Researcher: The target is acyl carrier protein: MSIEERVKKIIVEQLGVKEEDVKPEASFVEDLGADSLDTVELVMALEEEFDIEIPDEEAEKITTVQSAIDYVQNNQ

The starting design is an antibody Fv: VH: QVQLQQSGAELVKPGASVKISCKASGYTSKFDVINWVKQRPGKGLEWIGQILIEVGVTNYNGKFKGKATLTADKSSSTAYMQFSSLTSEDSAVYFCARIPPGRRRFFAYWGQGTTLTVSS VL: DIQMTQTTSSLSASLGDRVSISCRASQDVKDFLNWYQQKPDGTVKLLIHYATNLHSGVPSRFSGSGFGTDYSLTITNLEQEDIATYFCQQKFGETMTFGAGTKLEIK

Predicted structure:
Amino acid sequence: MSIEERVKKIIVEQLGVKEEDVKPEASFVEDLGADSLDTVELVMALEEEFDIEIPDEEAEKITTVQSAIDYVQNNQ
Amino acid sequence: QVQLQQSGAELVKPGASVKISCKASGYTSKFDVINWVKQRPGKGLEWIGQILIEVGVTNYNGKFKGKATLTADKSSSTAYMQFSSLTSEDSAVYFCARIPPGRRRFFAYWGQGTTLTVSS
Amino acid sequence: DIQMTQTTSSLSASLGDRVSISCRASQDVKDFLNWYQQKPDGTVKLLIHYATNLHSGVPSRFSGSGFGTDYSLTITNLEQEDIATYFCQQKFGETMTFGAGTKLEIK
Repeated sequence: MSIEERVKKIIVEQLGVKEEDVKPEASFVEDLGADSLDTVELVMALEEEFDIEIPDEEAEKITTVQSAIDYVQNNQ
Repeated sequence: QVQLQQSGAELVKPGASVKISCKASGYTSKFDVINWVKQRPGKGLEWIGQILIEVGVTNYNGKFKGKATLTADKSSSTAYMQFSSLTSEDSAVYFCARIPPGRRRFFAYWGQGTTLTVSS
Repeated sequence: DIQMTQTTSSLSASLGDRVSISCRASQDVKDFLNWYQQKPDGTVKLLIHYATNLHSGVPSRFSGSGFGTDYSLTITNLEQEDIATYFCQQKFGETMTFGAGTKLEIK
């Protein structure tokens, strides 16, 4: 699976959303209904899947589906 | 099988504090989230807050900030809810509820409830 | 906070009937809507999640429908064990909220 496909799968699982709603521009909070704990868990799931560490400063910038994909692609 | 075992009923005086526990068994995950829910007699359900056991991060219903404090012990898979400055309005049944692995937005597992009675 | 309204506080029906319980949200919850059953002994279990998804082990006579702000739980072929209070709950906003509940009685 591509990085994009793996990131989207994590988003679907962690936020309990439909795959069709996981659009690049979708905001985790405003569009996908994530709360502050959901965003912490999403970051933890990305770190585990891709074996990376996401500094808190960078995690705050991961607010949309595309931003999560971009971060993982740029830090592999 | 996943089970949530809550501590027993509490009878306390106004102004006291109390700590209620919720032990998860039959499963461990770094993504375990325990939620707490209040139900007064003949009333609906009120969400109090949630805690991610692995790291202790919390999210509270604003109505319960300053009234309830959520903590966890990941080594025992146990979540705790502590109340301070109790009043008769805190008399209720308190449930813990668990979100399943792979994070779904629903409470798949519920504890049996803990009855708290605040009486002078 | 998103307010969840169940306008019917109690409902009486006969064995074998079909009933529907309504739940209205104060804003679009984008199908992040769950239904729970609380038996008279106080035990709570999940019935429906994500508006329409039947939880594992729940009888198929339970179903969820709706979208946006208007949701319903439907129970067909009512059985004695269905005596309970039913709560809707949203998990879209920062604060999860429940409806006040609808008590189902079998006459």

How does it sit?

Modeller: Every structure and outcome here is a model's computed estimate, with nothing measured. Numbering runs sequentially along each chain; binder residues are marked VH or VL, and the rest are the target's. VH CDR1 and CDR2 cover the helix bearing Leu37, Glu41 and Met44. VH CDR3 and the VL loops meet the target loops around Val17 and Gly33. Each mutant is compared with the incumbent, the best design so far.

Researcher: Take VL Tyr50 to Arg with VL Lys91 to Gly. The tyrosine touches Lys18 and hydrogen-bonds to Asp21; the lysine pairs with Asp35 and Asp38. How does predicted affinity compare?

Modeller: It is predicted to be far lower, and the complex cannot be placed reliably. Deleting salt bridges and putting a positive charge near Lys18 could both hurt.

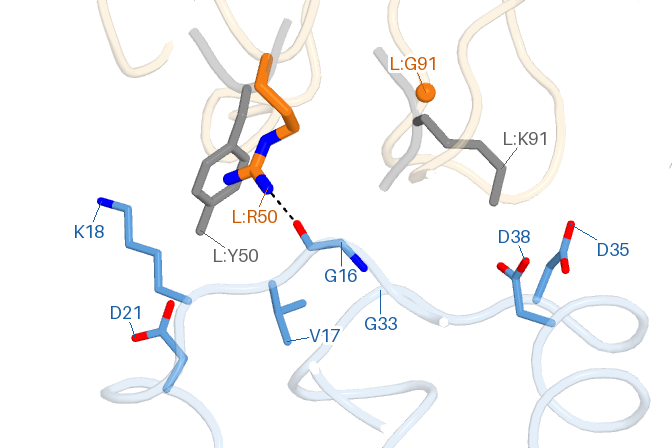
VL Tyr50 to Arg and VL Lys91 to Gly near Lys18, Asp21, Asp35 and Asp38, with old side chains gray, new ones orange and target residues blue. Only one of the repeated predictions is pictured each time, with dashes for its possible hydrogen bonds; only those that persist from model to model count as bonds in the text.

Researcher: VH Gln50 lies against Leu37. Any predicted benefit from VH Gln50 to Val?

Modeller: None; it is a predicted liability. Valine still meets Leu37, but VL Glu94 loses its hydrogen bond to the Ser36 backbone. Glutamine may help position that neighbouring loop.

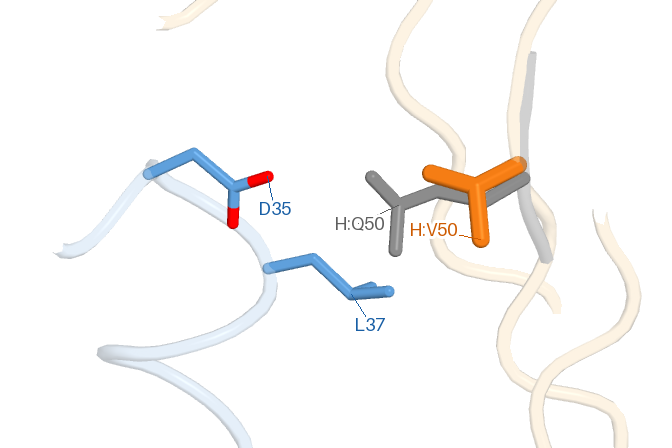
VH Gln50 to Val beside Asp35 and Leu37.

Researcher: Evaluate VH Phe31 to Ile with VH Arg105 to Ala. The ring rests on Met44 and Ala45; the arginine hydrogen-bonds to the backbone of Leu15, Leu32 and Gly33.

Modeller: Predicted affinity drops sharply, with no dependable binding arrangement. Alanine cannot supply those bonds and isoleucine offers less flat surface, but their shares are inseparable.

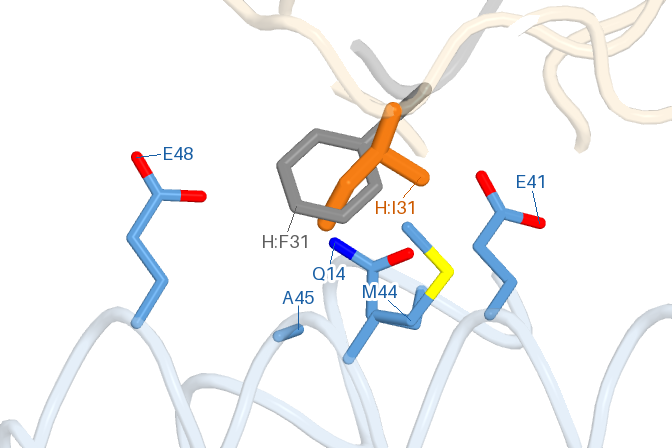
VH Phe31 to Ile near Glu41, Met44 and Ala45.

Researcher: VL Phe92 contacts Gly33. Does VL Phe92 to Trp gain or lose predicted affinity?

Modeller: It gains in the prediction and becomes the incumbent. Tryptophan spans Asp31, Leu32 and Gly33, VL Gly93 forms a backbone hydrogen bond with Gly33, and VH Glu54 reaches Met44. The broader ring probably seats the loops more snugly together.

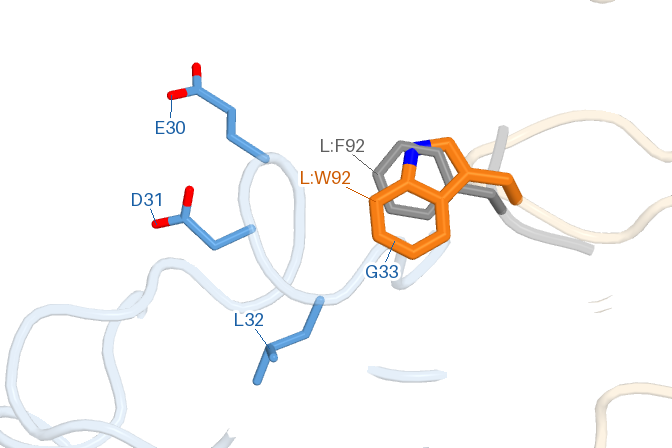
VL Phe92 to Trp beside Asp31, Leu32 and Gly33.

Researcher: Your verdict on VL Trp92 to Phe with VL Glu94 to Ala? The tryptophan covers that loop; the glutamate touches Asp35 and hydrogen-bonds to Ser36.

Modeller: A major hindrance to predicted binding. The reversion surrenders the contacts just gained, and alanine holds nothing steadily. Losing the Ser36 bonds probably compounds the damage.

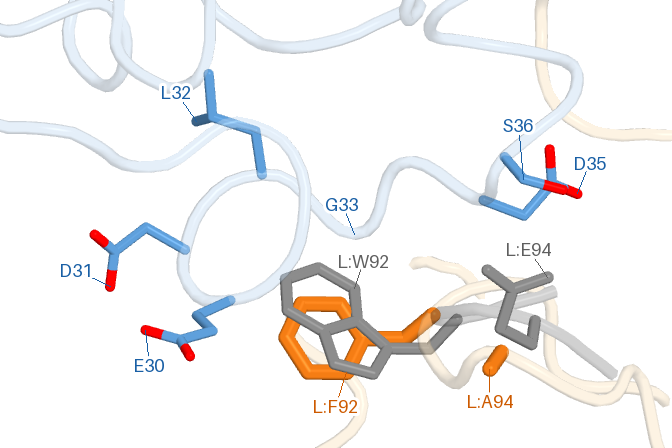
VL Trp92 to Phe and VL Glu94 to Ala along Asp31 through Ser36.

Researcher: VL Phe32 leans on Val17. Imagine only VL Phe32 to Thr differing from the incumbent.

Modeller: Expected affinity is lower. Threonine has no lasting target contact, presumably being too short to cover Val17. New contacts from VH Leu52 and VH Arg104 do not compensate.

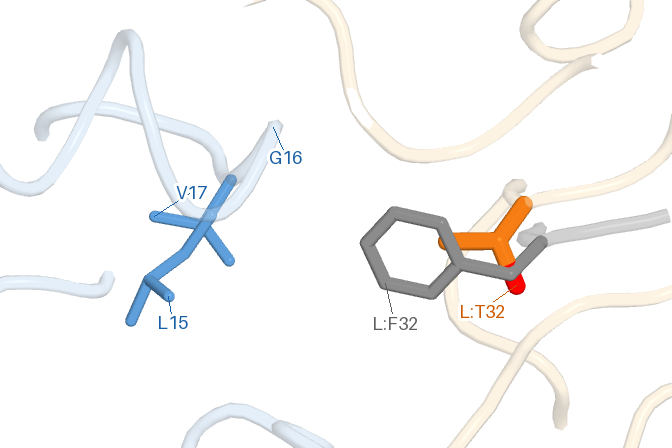
VL Phe32 to Thr near Leu15, Gly16 and Val17.

Researcher: Any predicted benefit from VH Arg105 to Lys, at the residue bonding to the Leu15, Leu32 and Gly33 backbone?

Modeller: No, modelled binding weakens. Lysine touches Leu15 and pairs with Asp38, but the backbone bonds disappear. Charge alone seems insufficient: arginine's forked tip can reach several carbonyls at once.

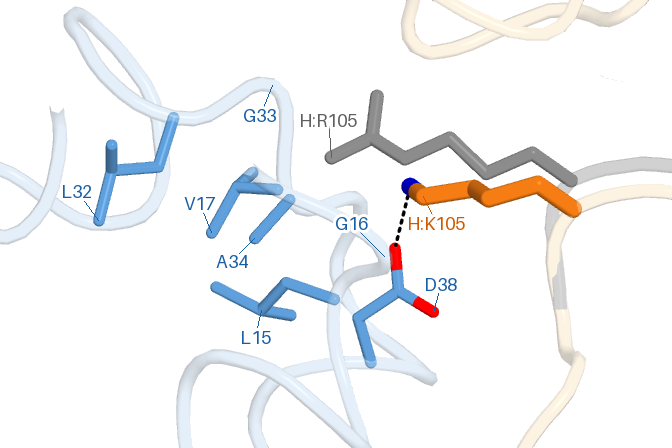
VH Arg105 to Lys among Leu15, Leu32, Gly33 and Asp38.

Researcher: Evaluate VH Gly102 to Arg with VL Trp92 to Phe. The glycine grazes Glu13 and Gln14; the tryptophan covers Asp31 through Gly33.

Modeller: Computed affinity decreases. The arginine forms a salt bridge with Glu13, but phenylalanine keeps only Gly33, and the VL Gly93 bond goes. Losing the larger ring likely outweighs anything the charge adds.

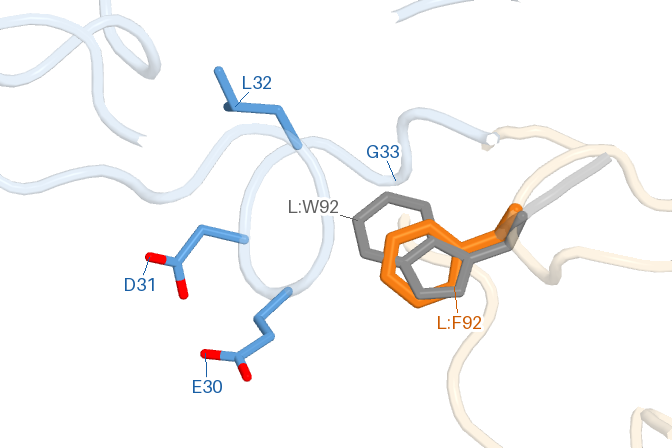
VL Trp92 to Phe beside Asp31, Leu32 and Gly33.

Researcher: VH Leu52 contacts Leu37 and Glu41, and VL Gly93 bonds to the Gly33 backbone. Gain or loss for VH Leu52 to Val with VL Gly93 to Thr?

Modeller: A heavy predicted loss, leaving the docking uncertain. Valine may fall short of the helix, or threonine may distort a turn suited to glycine.

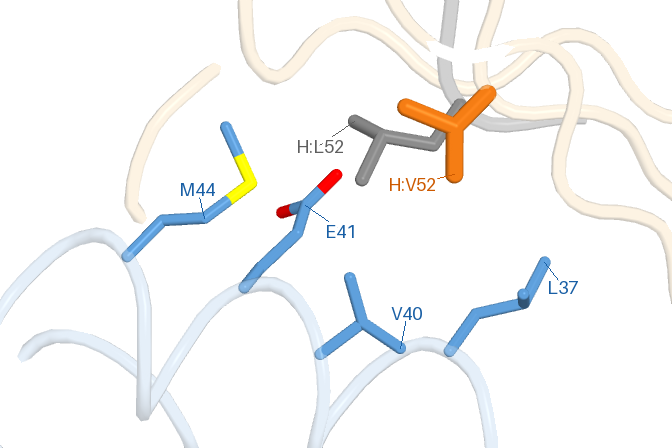
VH Leu52 to Val facing Leu37, Val40, Glu41 and Met44.

Researcher: Your verdict on VH Val33 to Ile with VH Ile51 to Glu? The valine sits against Leu37, which the isoleucine only brushes.

Modeller: Neither help nor hindrance in the prediction, so the incumbent stays. VH Ile33 adds contact with Glu41, while VH Glu51 remains peripheral. There seems to be room for both.

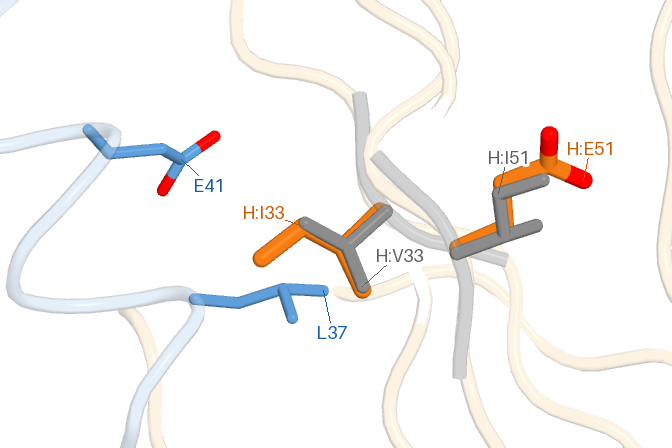
VH Val33 to Ile and VH Ile51 to Glu near Leu37 and Glu41.

Researcher: VH Val57 meets Leu37 and Val40. How does VH Val57 to Phe compare?

Modeller: Predicted affinity is roughly unchanged, and valine stays. The ring keeps both contacts and adds Ser36, suggesting that a small hydrophobic group already does the job.

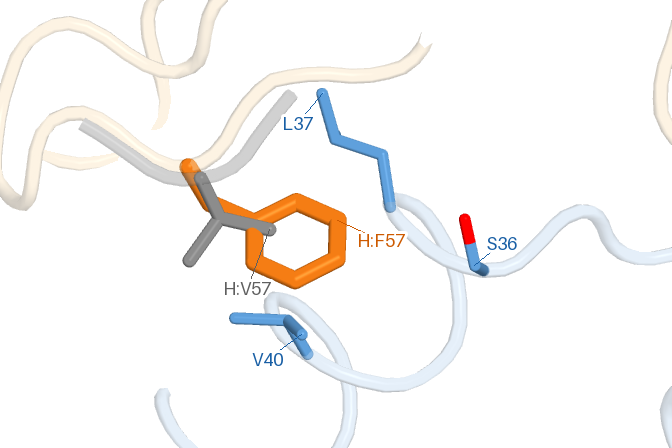
VH Val57 to Phe beside Ser36, Leu37 and Val40.

Researcher: Any predicted benefit from VH Ile53 to Pro with VH Val55 to Arg? The isoleucine has no stable target contact; the valine touches Met44.

Modeller: Yes, a predicted benefit, and the incumbent now carries both. Arginine keeps Met44 and adds a salt bridge to Glu47, a plausible source of the gain. Proline stays off the target but might stiffen the loop; neither mutation appears alone.

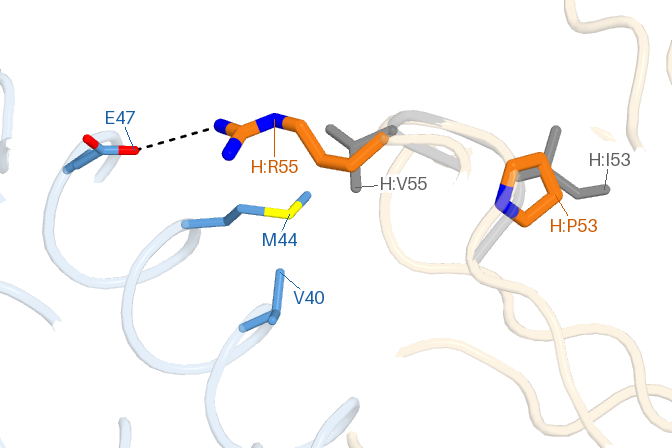
VH Ile53 to Pro and VH Val55 to Arg near Met44 and Glu47.

Researcher: Evaluate VH Thr58 to Ser with VL Lys91 to Ser. The threonine skims Leu37; the lysine pairs with Asp35.

Modeller: Modelled affinity falls steeply. Neither serine engages the target, VH Arg105 loses its bonds to Leu15 and Leu32, and VH Lys30 loses its salt bridge with Glu48. The missing VL lysine is the likelier cause, given its charged partner.

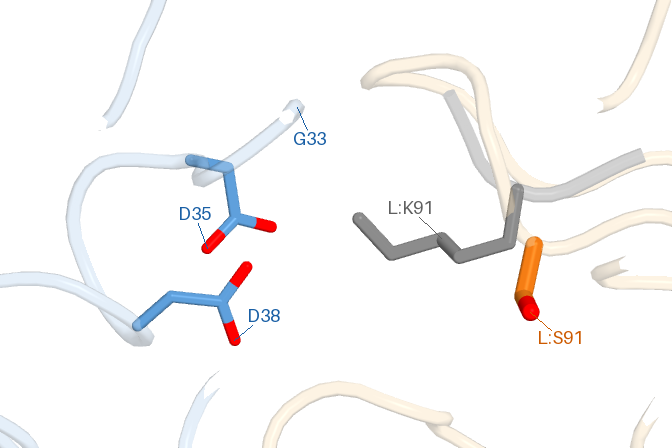
VL Lys91 to Ser near Gly33, Asp35 and Asp38.

Researcher: VH Gly102 is only just in reach of Glu13. Gain or loss for VH Gly102 to Asp?

Modeller: Neither; predicted affinity is about the same, and glycine stays. Aspartate hardly meets Glu13 either, perhaps explaining why the like charges are tolerated.

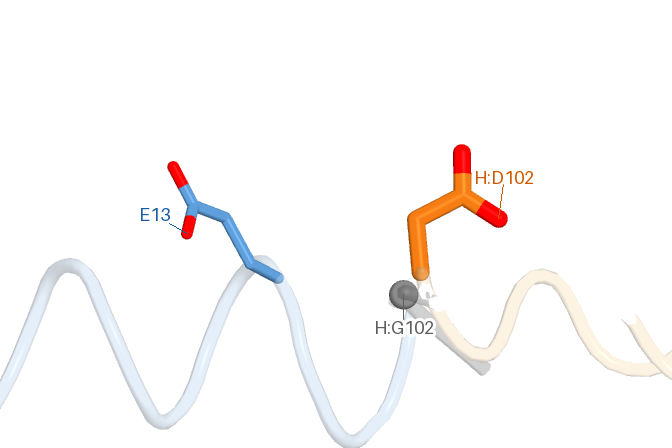
VH Gly102 to Asp near Glu13.

Researcher: Your verdict on VH Val33 to Leu with VL Lys91 to Pro, where the old residues meet Leu37 and Asp35 respectively?

Modeller: A severe predicted hindrance. Leucine touches Leu37 and Glu41, as the tolerated isoleucine does, so suspicion falls on proline. It loses the salt bridge and may bend the loop, since VL Trp92 loses Asp31 and VL Gly93 loses Gly33.

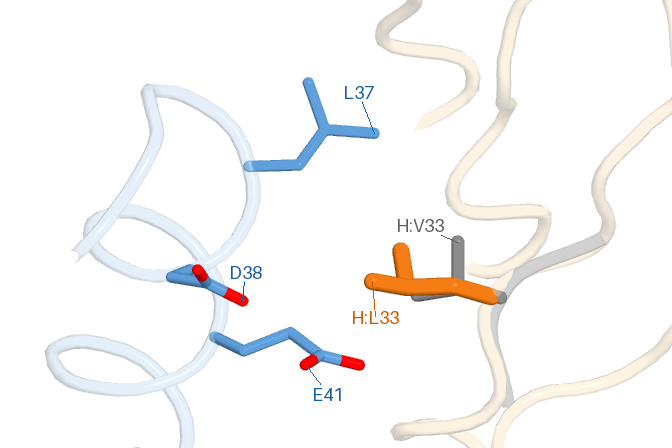
VH Val33 to Leu beside Leu37, Asp38 and Glu41.

Researcher: VH Lys30 rests on Met44 and pairs with Glu48. How does VH Lys30 to Arg compare?

Modeller: Expected affinity is comparable, so the incumbent stands. Arginine only grazes both residues, suggesting that the lysine's close contacts are dispensable.

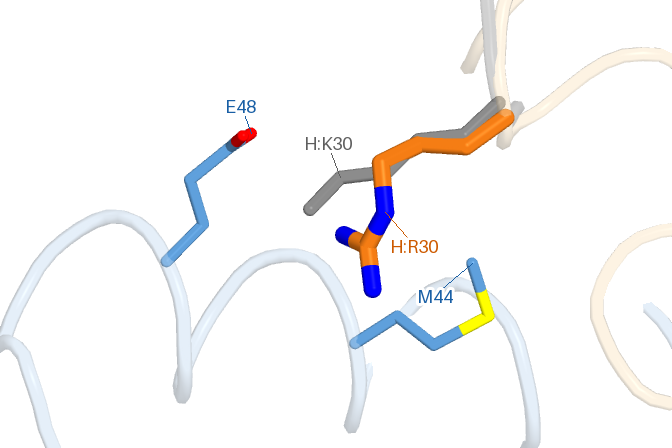
VH Lys30 to Arg near Met44 and Glu48.

Researcher: Any predicted benefit from VH Lys30 to Arg with VL Glu94 to Met? The lysine meets Met44 and Glu48; the glutamate touches Asp35 and bonds to Ser36.

Modeller: None; it is a serious predicted liability. Arginine keeps only Met44, methionine finds no steady partner, and VL Trp92 and VL Gly93 lose contacts. Since the arginine alone is neutral, losing glutamate's hydrogen-bond acceptors is the likely cause.

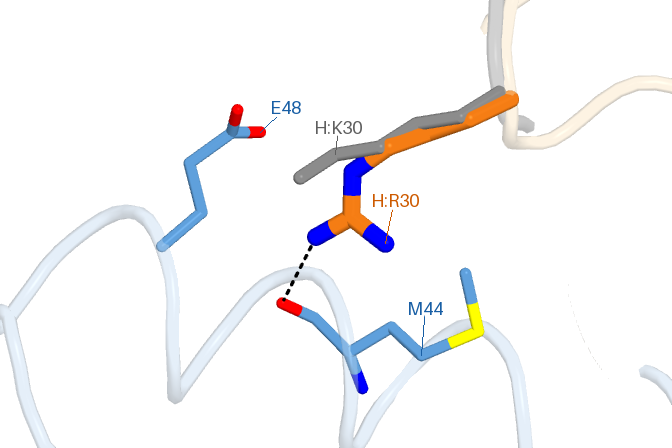
VH Lys30 to Arg beside Met44 and Glu48.

Researcher: Evaluate VH Lys30 to Arg with VL Met96 to Trp. The lysine again starts on Met44 and Glu48; the methionine has no regular target contact.

Modeller: Predicted affinity increases, and both mutations join the incumbent. Arginine pairs with Glu48, while VH Arg104 and VH Arg105 gain contact with Gly16. The arginine's neutrality alone points to tryptophan or the combination. Tryptophan makes no steady target contact, so direct packing doesn't explain this; it may brace VH CDR3.

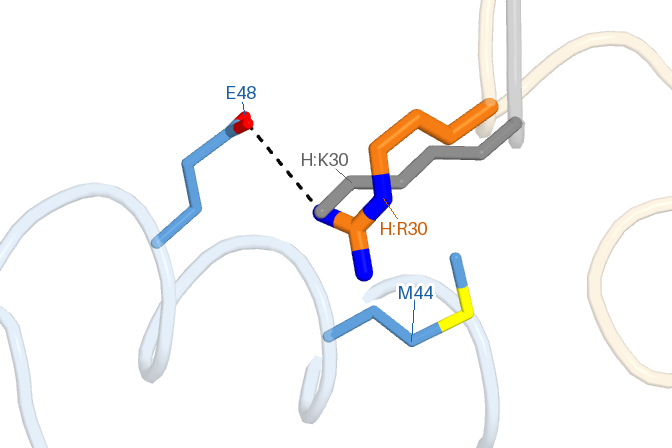
VH Lys30 to Arg facing Met44 and Glu48.

Researcher: Which design is best overall?

Modeller: That one, with a confidently modelled interface and far better predicted binding than the start. It carries VH Lys30 to Arg, VH Ile53 to Pro, VH Val55 to Arg, VL Phe92 to Trp and VL Met96 to Trp.

Its sequences are: VH: QVQLQQSGAELVKPGASVKISCKASGYTSRFDVINWVKQRPGKGLEWIGQILPERGVTNYNGKFKGKATLTADKSSSTAYMQFSSLTSEDSAVYFCARIPPGRRRFFAYWGQGTTLTVSS VL: DIQMTQTTSSLSASLGDRVSISCRASQDVKDFLNWYQQKPDGTVKLLIHYATNLHSGVPSRFSGSGFGTDYSLTITNLEQEDIATYFCQQKWGETWTFGAGTKLEIK

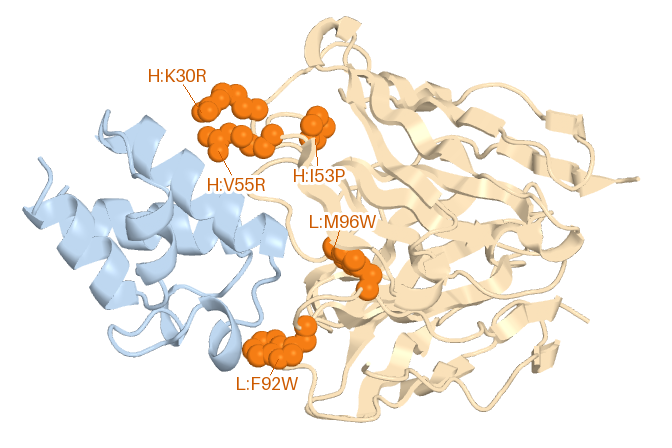
The whole final complex, with the target pale blue, the binder pale orange and side chains that differ from the start as orange spheres.

Researcher: What does this target want from a binder?

Modeller: The predictions favor a precise fit around Asp31 through Ser36: broad tryptophan at VL 92, lysine at VL 91 for Asp35, glutamate at VL 94 for Ser36, and arginine at VH 105 for the Leu15 and Leu32 backbone. VL Phe32 covers Val17, and VL Gly93 bonds to Gly33.

Along the helix, they favor hydrophobic cover from VH Phe31, Val33, Leu52 and Val57, with glutamine kept at VH 50. Positive side chains at VH 30, 55 and 104 meet Glu48, Glu47 and Glu41. Support from VH Pro53 and VL Trp96 is plausible, though neither is isolated.

They argue against shrinking the contacting rings, swapping VH Arg105 for lysine, or replacing VL Lys91 or VL Glu94, although the evidence on those last two comes from paired mutations. Extra bulk at VH 33 or 57 brings no predicted gain, and a new salt bridge is no guarantee of one.